Substitutions in a nanobody against a DUF2277 domain-containing protein

Our starting design is a 126-residue nanobody, modelled with all three CDR loops against a largely helical face of its target, a DUF2277 domain-containing protein. Nothing here is measured: structures and binding effects alike are computational predictions.

The target: MCRNITVLRGLEPAASSEEIYAAALQYVRKVTGVGSLSATTREPIERAAAEVARITEALLEEMPARRVPPPTVPPLRRPEVRARLGLD

The starting nanobody: QVQLQESGGGLVAAGGSLRLSCAASGNIYLIQTLGWYRQAPGKERELVASIKSSGKKNYADSVKGRFTISRDNAKNTVYLAMASLKPEDTAVYYCAARLYSVGGFKPPKEEDYHYWGQGTQVTVSS

Modelled complex:
Amino acid sequence: MCRNITVLRGLEPAASSEEIYAAALQYVRKVTGVGSLSATTREPIERAAAEVARITEALLEEMPARRVPPPTVPPLRRPEVRARLGLD
Amino acid sequence: QVQLQESGGGLVAAGGSLRLSCAASGNIYLIQTLGWYRQAPGKERELVASIKSSGKKNYADSVKGRFTISRDNAKNTVYLAMASLKPEDTAVYYCAARLYSVGGFKPPKEEDYHYWGQGTQVTVSS
Repeated sequence: MCRNITVLRGLEPAASSEEIYAAALQYVRKVTGVGSLSATTREPIERAAAEVARITEALLEEMPARRVPPPTVPPLRRPEVRARLGLD
Repeated sequence: QVQLQESGGGLVAAGGSLRLSCAASGNIYLIQTLGWYRQAPGKERELVASIKSSGKKNYADSVKGRFTISRDNAKNTVYLAMASLKPEDTAVYYCAARLYSVGGFKPPKEEDYHYWGQGTQVTVSS
């Protein structure tokens, strides 16, 4: 799986709430050591990820625009990743 | 899943005020945006106002300066304060929720609201 934690500021089109949440979820799962969500871990993990996503979204809205687009593209925008996950 | 319950609709004279409420329950921690839509007889449903979990608000041009959206996180409720009401504001008003995740990636420009309330009638008499 590609890393969802990547530069999100300055993307064209702008980072979606789903992309921000995906990065937040990867962070929370990494620091808690949760490889897959279970019935007992899902709600606390998703709630924490949503809070991180909310704060990150607010921060990105406040930050100045980038002059140069980031050199990387989030994994969920890449055609090969989308094909492998059955998204298009 | 999320359940949405609207209240506060009714009959009001032109120039009057109403406040609509939308109480959210269920997996409310995943809500990214709450919004109000309206549908007048014979017209298409239209966005009235929305508020993101970040606090950012958006309004339709036709209601700017007259309507205010706000959120009470302790009660998991969003409000639409409507002032200077006109007969043209007569419609069924719907609360809608967009979530951070429903199990799929959506294109960045897609405006998906995943859950909808049953609607509340607002009638503005001339």

Numbering is sequential along each chain, not by an antibody scheme. In CDR1, Tyr29 lies against target Glu43, Glu46 and Arg47, and Gln32 hydrogen-bonds to target Glu57. In CDR2, Lys52 pairs with target Glu61. From CDR3, Tyr100 rests on target Ser17, Tyr21, Ala50 and Ala53, and Phe105 reaches target Leu76 and Arg82.

1. Binder Lys52 forms a salt bridge with target Glu61, Tyr100 hydrogen-bonds to target Glu57 and the Arg54 backbone, and Lys106 grazes target Glu18. Would K52A, Y100Q and K106N disrupt binding? Yes, predicted binding suffers severely. The mutant cannot be placed reliably, plausibly because a charge pair and an aromatic ring disappear together.

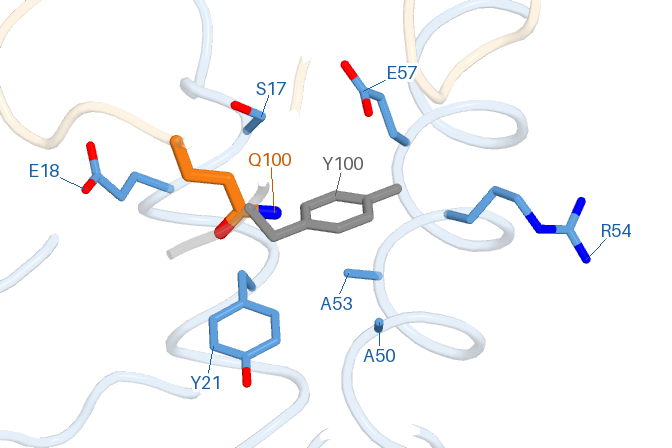
Y100Q near target Tyr21, Arg54 and Glu57, with the old side chain gray, the new one orange and target residues blue. In every panel, a dashed line is a polar contact in that particular model; the text follows the consensus of the predictions, so the two can differ.

2. Now take the binder's rings: Tyr29 on target Glu43, Glu46 and Arg47, Tyr100 on target Tyr21, and Phe105 on target Leu76 and Arg82. What affinity change should we expect from Y29K, Y100E and F105Y? A large predicted decrease. No convincing complex emerges. Glutamate at 100 may be repelled by target Glu57, though we cannot separate the three substitutions.

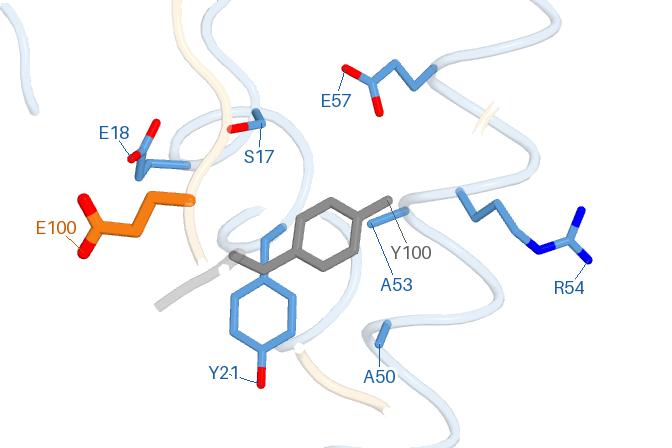
Y100E, overlaid on the earlier design's pose, beside target Glu18, Tyr21 and Glu57.

3. Binder Leu30 touches target Tyr21, Ser53 meets target Arg54, and Phe105 covers target Leu76 and Arg82. Is there any benefit from L30Y, S53P and F105I? None: they are a serious predicted liability. The binding position becomes uncertain even with Tyr100 intact. Proline might distort CDR2, but we have no trustworthy contacts to check.

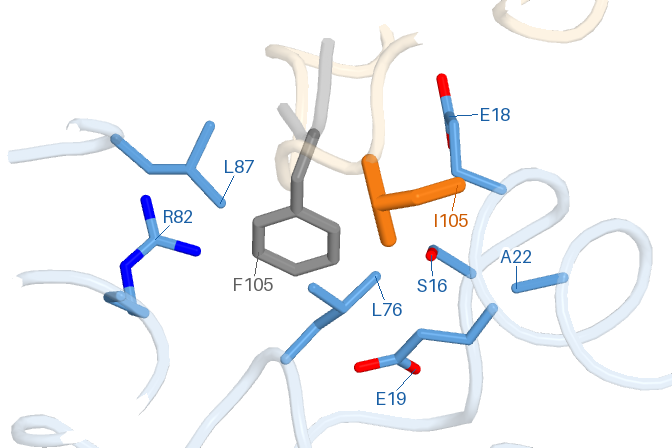
F105I, overlaid on the earlier design's pose, near target Leu76, Arg82 and Leu87.

4. Assume we introduce Y29V, L30S and Y100F, where binder Tyr29 leans on target Arg47 and both Leu30 and Tyr100 touch target Tyr21. Is binding predicted to drop? Yes, steeply, with no dependable placement. Phenylalanine keeps the ring but lacks the hydrogen-bonding hydroxyl, and both CDR1 side chains shrink, so either loss could matter.

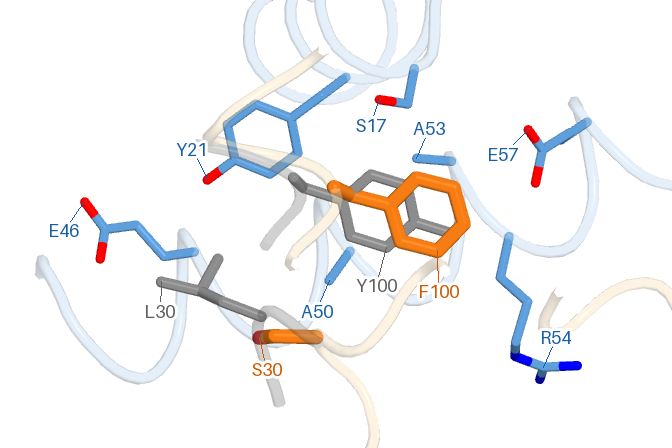
Y100F and L30S with target Tyr21, Glu46 and Glu57.

5. Binder Ser54 skims target Arg54, Ala58 and Glu61, while Tyr100 and Ser101 lie against target Tyr21. What verdict describes predicted binding after S54T, Y100I and S101G? Collapse. The model offers no reliable arrangement. Branched isoleucine may be a poor replacement for a flat ring, and glycine may loosen the loop.

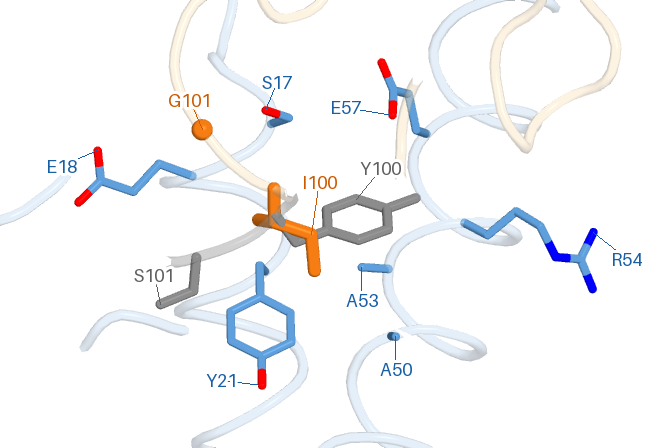
Y100I and S101G with target Ser17, Tyr21 and Ala53.

6. Binder Leu30 and Tyr100 share target Tyr21, and Pro108 brushes target Ser16 and Arg77. Would L30D, Y100V and P108V disrupt binding? Yes, the predicted damage is heavy, and again the docking is unresolved. Valine probably cannot span the surface that tyrosine covers, and aspartate brings negative charge toward an already acidic face.

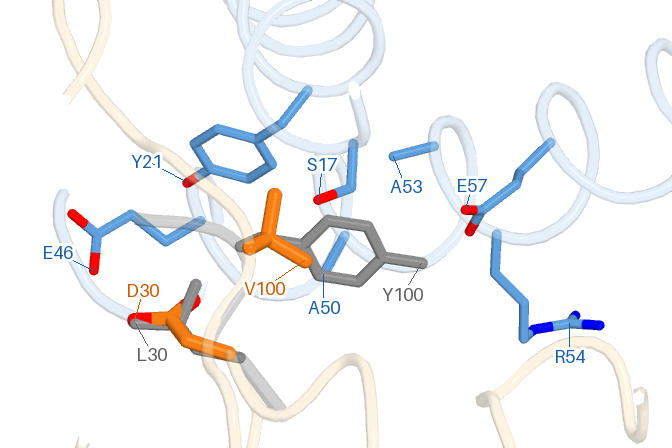
Y100V and L30D, overlaid on the earlier design's pose, near target Tyr21, Glu46 and Ala50.

7. Binder Tyr29 lies across target Glu43, Glu46 and Arg47, whereas Pro108 hardly reaches the target. What is the expected affinity change for Y29E with P108V? A decrease. Glu29 forms a salt bridge with target Arg47 but sits close to the like-charged Glu43. The nanobody shifts, gaining some contacts while Leu30 leaves target Tyr21 and Phe105 leaves target Leu76. On a patch of mixed charge, attracting one neighbour may mean repelling another.

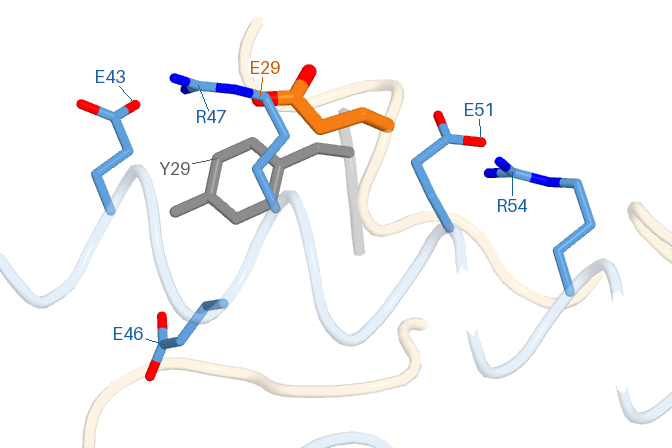
Y29E among target Glu43, Glu46, Arg47 and Arg54.

8. Stay in CDR1, with Tyr29 on that charged patch and Leu30 on target Tyr21. Do Y29H and L30Y bring any benefit? None; the pair is a predicted liability. His29 keeps only target Arg47, while Tyr30 settles on target Glu46 and Arg47. The binder moves and its Tyr100 loses target Ala50, suggesting that CDR1 influences how CDR3 sits. The starting design remains the best design so far.

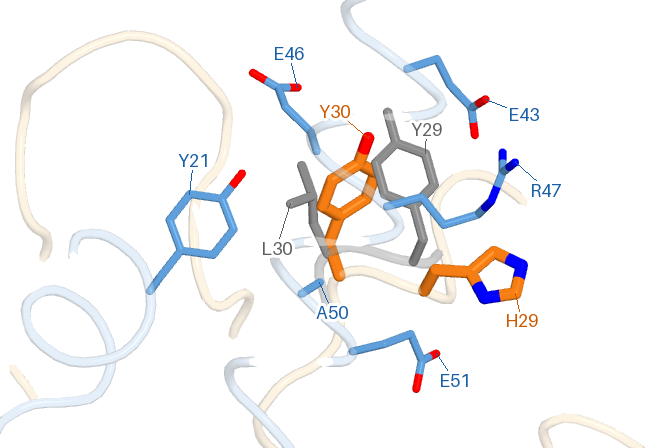
Y29H and L30Y with target Tyr21, Glu46 and Arg47.

9. Suppose we make Y100W, V102I and P108Q. Binder Tyr100 has its hydrogen bonds to target Arg54 and Glu57, Val102 has no lasting contact, and Pro108 grazes target Ser16 and Arg77. Is binding predicted to drop? No, it is predicted to rise. Trp100 gives up those hydrogen bonds, but keeps tyrosine's packing partners and extends over target Ile20, Arg54 and Glu57. Binder Lys52 gains a salt bridge to Glu57 as well. Ile102 stays free and Gln108 only brushes target Glu18, so the broader ring is the likeliest cause, though it is not tested alone. All three substitutions carry forward.

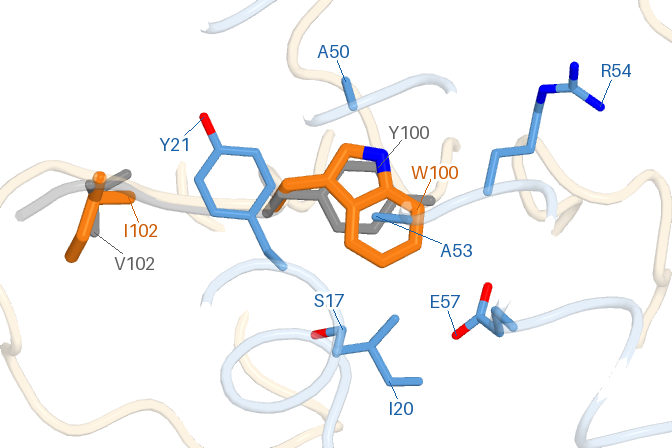
Y100W and V102I with target Ile20, Tyr21, Arg54 and Glu57.

10. In this new design, binder Ser54 touches target Ala58, and Asp112 has no stable partner on the target. What is the predicted effect of S54T and D112S? Negligible. Thr54 adds contact with target Glu57, apparently too little to matter here, and neither substitution is kept.

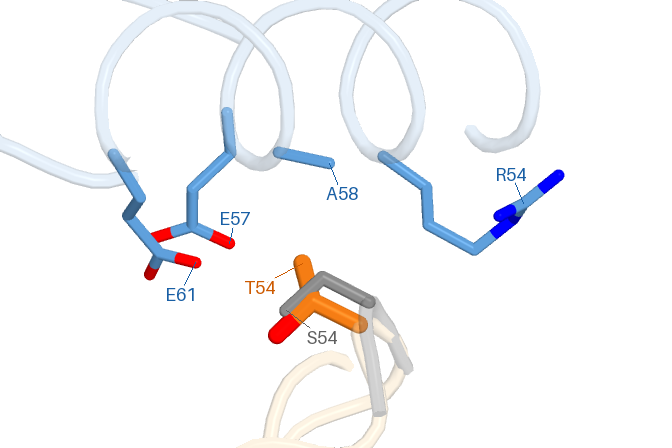
S54T beside target Glu57, Ala58 and Glu61.

11. Binder Ser54 still rests on target Ala58, and Phe105 now lies against target Leu85. Would S54T with F105P disrupt binding? No, it enhances predicted binding. Thr54 touches target Glu57 and Ala58 and hydrogen-bonds to Glu61. Pro105 makes no lasting contact, but the nanobody repositions: Ile102 reaches target Ala22, the Gly103 backbone bonds to target Glu18, and Ser101 eases off target Tyr21. Since the previous mutant also has Thr54 and gains nothing, proline may be reshaping CDR3, alone or in concert with threonine. Both substitutions join the best design so far.

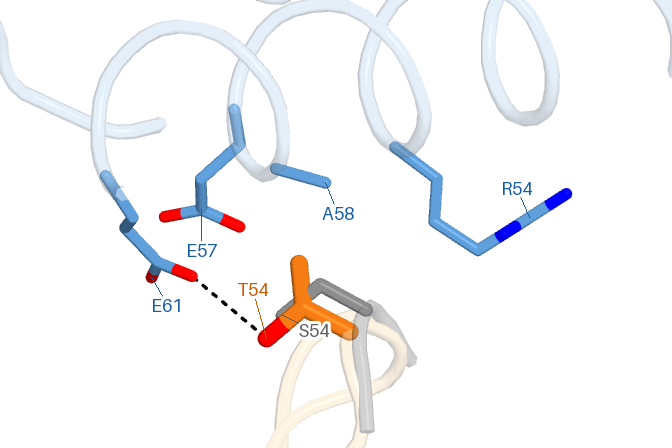
S54T with target Arg54, Glu57, Ala58 and Glu61.

12. Binder Gly103 bonds to target Glu18, Pro105 is free of the target, and Glu110 now lies on target Ser16 and Ser17, hydrogen-bonding to the latter's backbone and side chain. How should affinity change with G103T, P105K and E110Y? It is predicted to fall. Thr103 preserves the backbone bond, but neither Lys105 nor Tyr110 engages the target. Losing the carboxylate's hold on Ser17 is the simplest explanation.

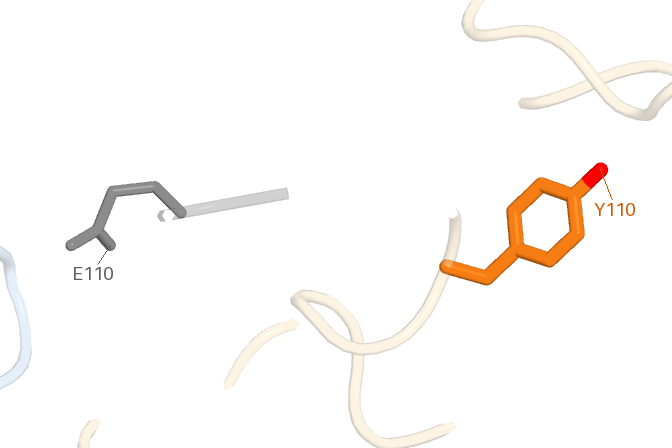
E110Y, with the old binder overlaid on the new pose and no target residue near enough to draw.

13. Binder Lys56 just reaches target Glu61, Ser101 skims target Glu18 and Tyr21, and His114 has no steady contact. Is anything gained from K56R, S101G and H114N? No, they carry a large predicted cost. Arg56 forms a salt bridge with target Glu61, and the Gly101 backbone bonds to target Ser17. Yet the binder shifts, losing the packing of Gln32 on target Ser17 and of Ile102 on target Ala22, plus the bond from Gly103 to target Glu18. Glycine's flexibility may unsettle CDR3.

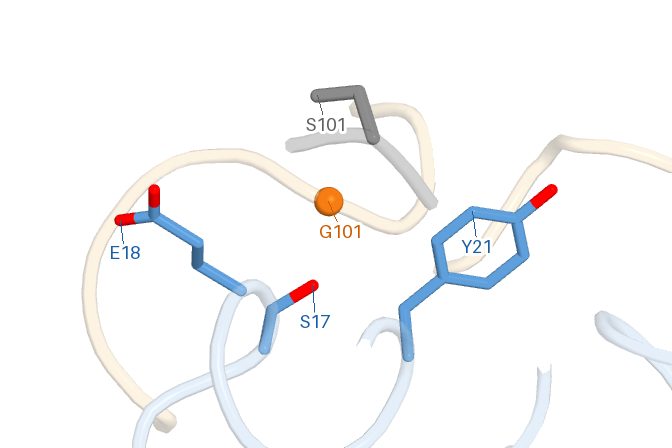
S101G beside target Ser17, Glu18 and Tyr21.

14. Assume I102Y and P105E, replacing a binder isoleucine that sits on target Tyr21 and Ala22 and a proline with no regular partner. Is binding predicted to drop? Yes, it is. Neither new side chain holds the target. In the shifted complex, Ser101 regains target Tyr21, but Trp100 loses target Ile20, and Thr54 and Gly103 lose their hydrogen bonds. Tyrosine may be too bulky here, or the loop may need proline's stiffness.

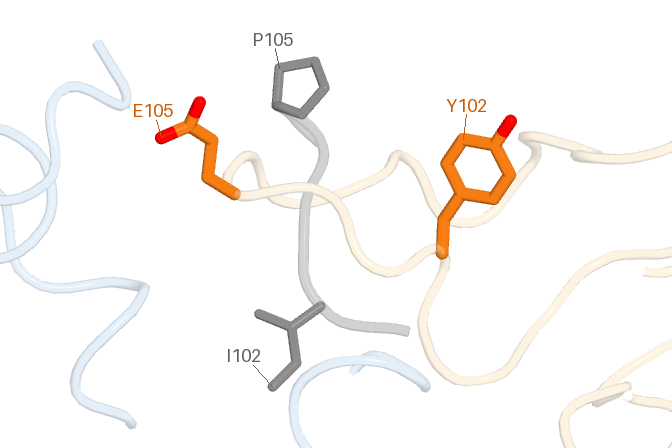
I102Y and P105E, with the old binder overlaid on the new pose and no target residue within drawing range.

15. Binder Leu30 now only brushes target Tyr21, Glu46 and Ala50, while Arg98 hydrogen-bonds to target Ser17. Which verdict fits predicted binding after L30F and R98K? Decline. Phe30 presses on target Glu46 and Arg47, while Tyr29 loses target Glu43 and Glu46, as though the rings compete for space. The shorter Lys98 misses the Ser17 bond, and the bond from Gly103 to target Glu18 also goes.

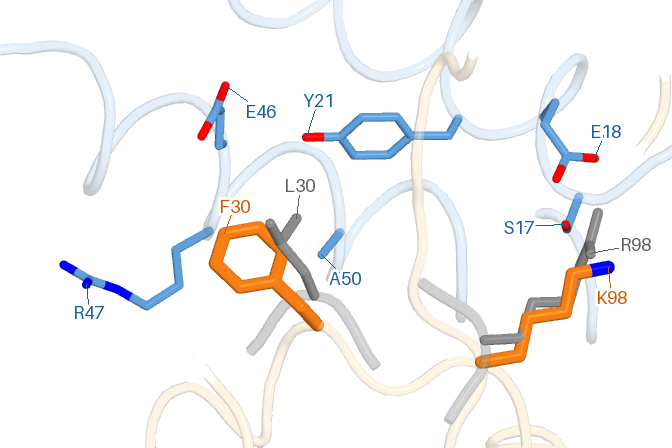
L30F and R98K with target Ser17, Glu18, Glu46 and Arg47.

16. Binder Tyr29 spans target Glu43, Glu46 and Arg47, and Leu30 and Ser101 lightly touch target Tyr21. Would Y29F, L30F and S101D disrupt binding? Yes, drastically, in the prediction. With no credible complex to inspect, we can only suspect crowding in CDR1 or repulsion between Asp101 and target Glu18.

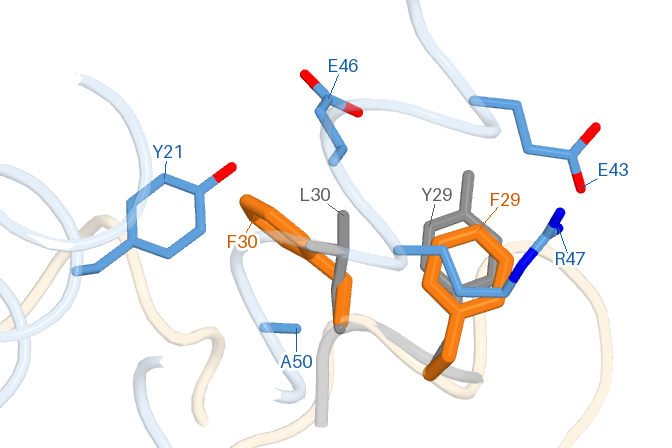
Y29F and L30F near target Glu43, Glu46 and Arg47.

The best design overall is mutant 11, carrying S54T, Y100W, V102I, F105P and P108Q. It is predicted to bind far better than the start, with moderate confidence in its modelled interface.

Its sequence: QVQLQESGGGLVAAGGSLRLSCAASGNIYLIQTLGWYRQAPGKERELVASIKSTGKKNYADSVKGRFTISRDNAKNTVYLAMASLKPEDTAVYYCAARLWSIGGPKPQKEEDYHYWGQGTQVTVSS

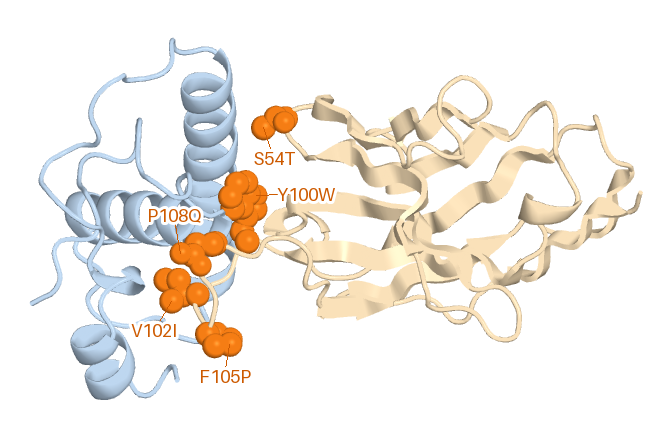
The whole final complex, with the target pale blue, the binder pale orange and side chains that differ from the start as orange spheres.

So what does this target want? The predictions favor a broad aromatic side chain at binder position 100, with tryptophan covering the target surface around Ile20, Tyr21, Ala50 and Ala53. Around it they favor polar partners: Gln32, Lys52 and Thr54 facing the target's acidic Glu57 and Glu61, and Arg98 and Glu110 holding target Ser17. Tyr29 suits the target's mixed charges near Arg47, and hydrophobic Ile102 suits target Tyr21 and Ala22, in a loop that has Ser101 and Pro105 and offers the Gly103 backbone to target Glu18.

The predictions disfavor mutants with smaller residues at 100, glycine or aspartate at 101, rings at 30, a charge at 29, or tyrosine at 102 or 110, although each was tried only alongside other substitutions. They also warn against gaining a salt bridge at the price of packing elsewhere.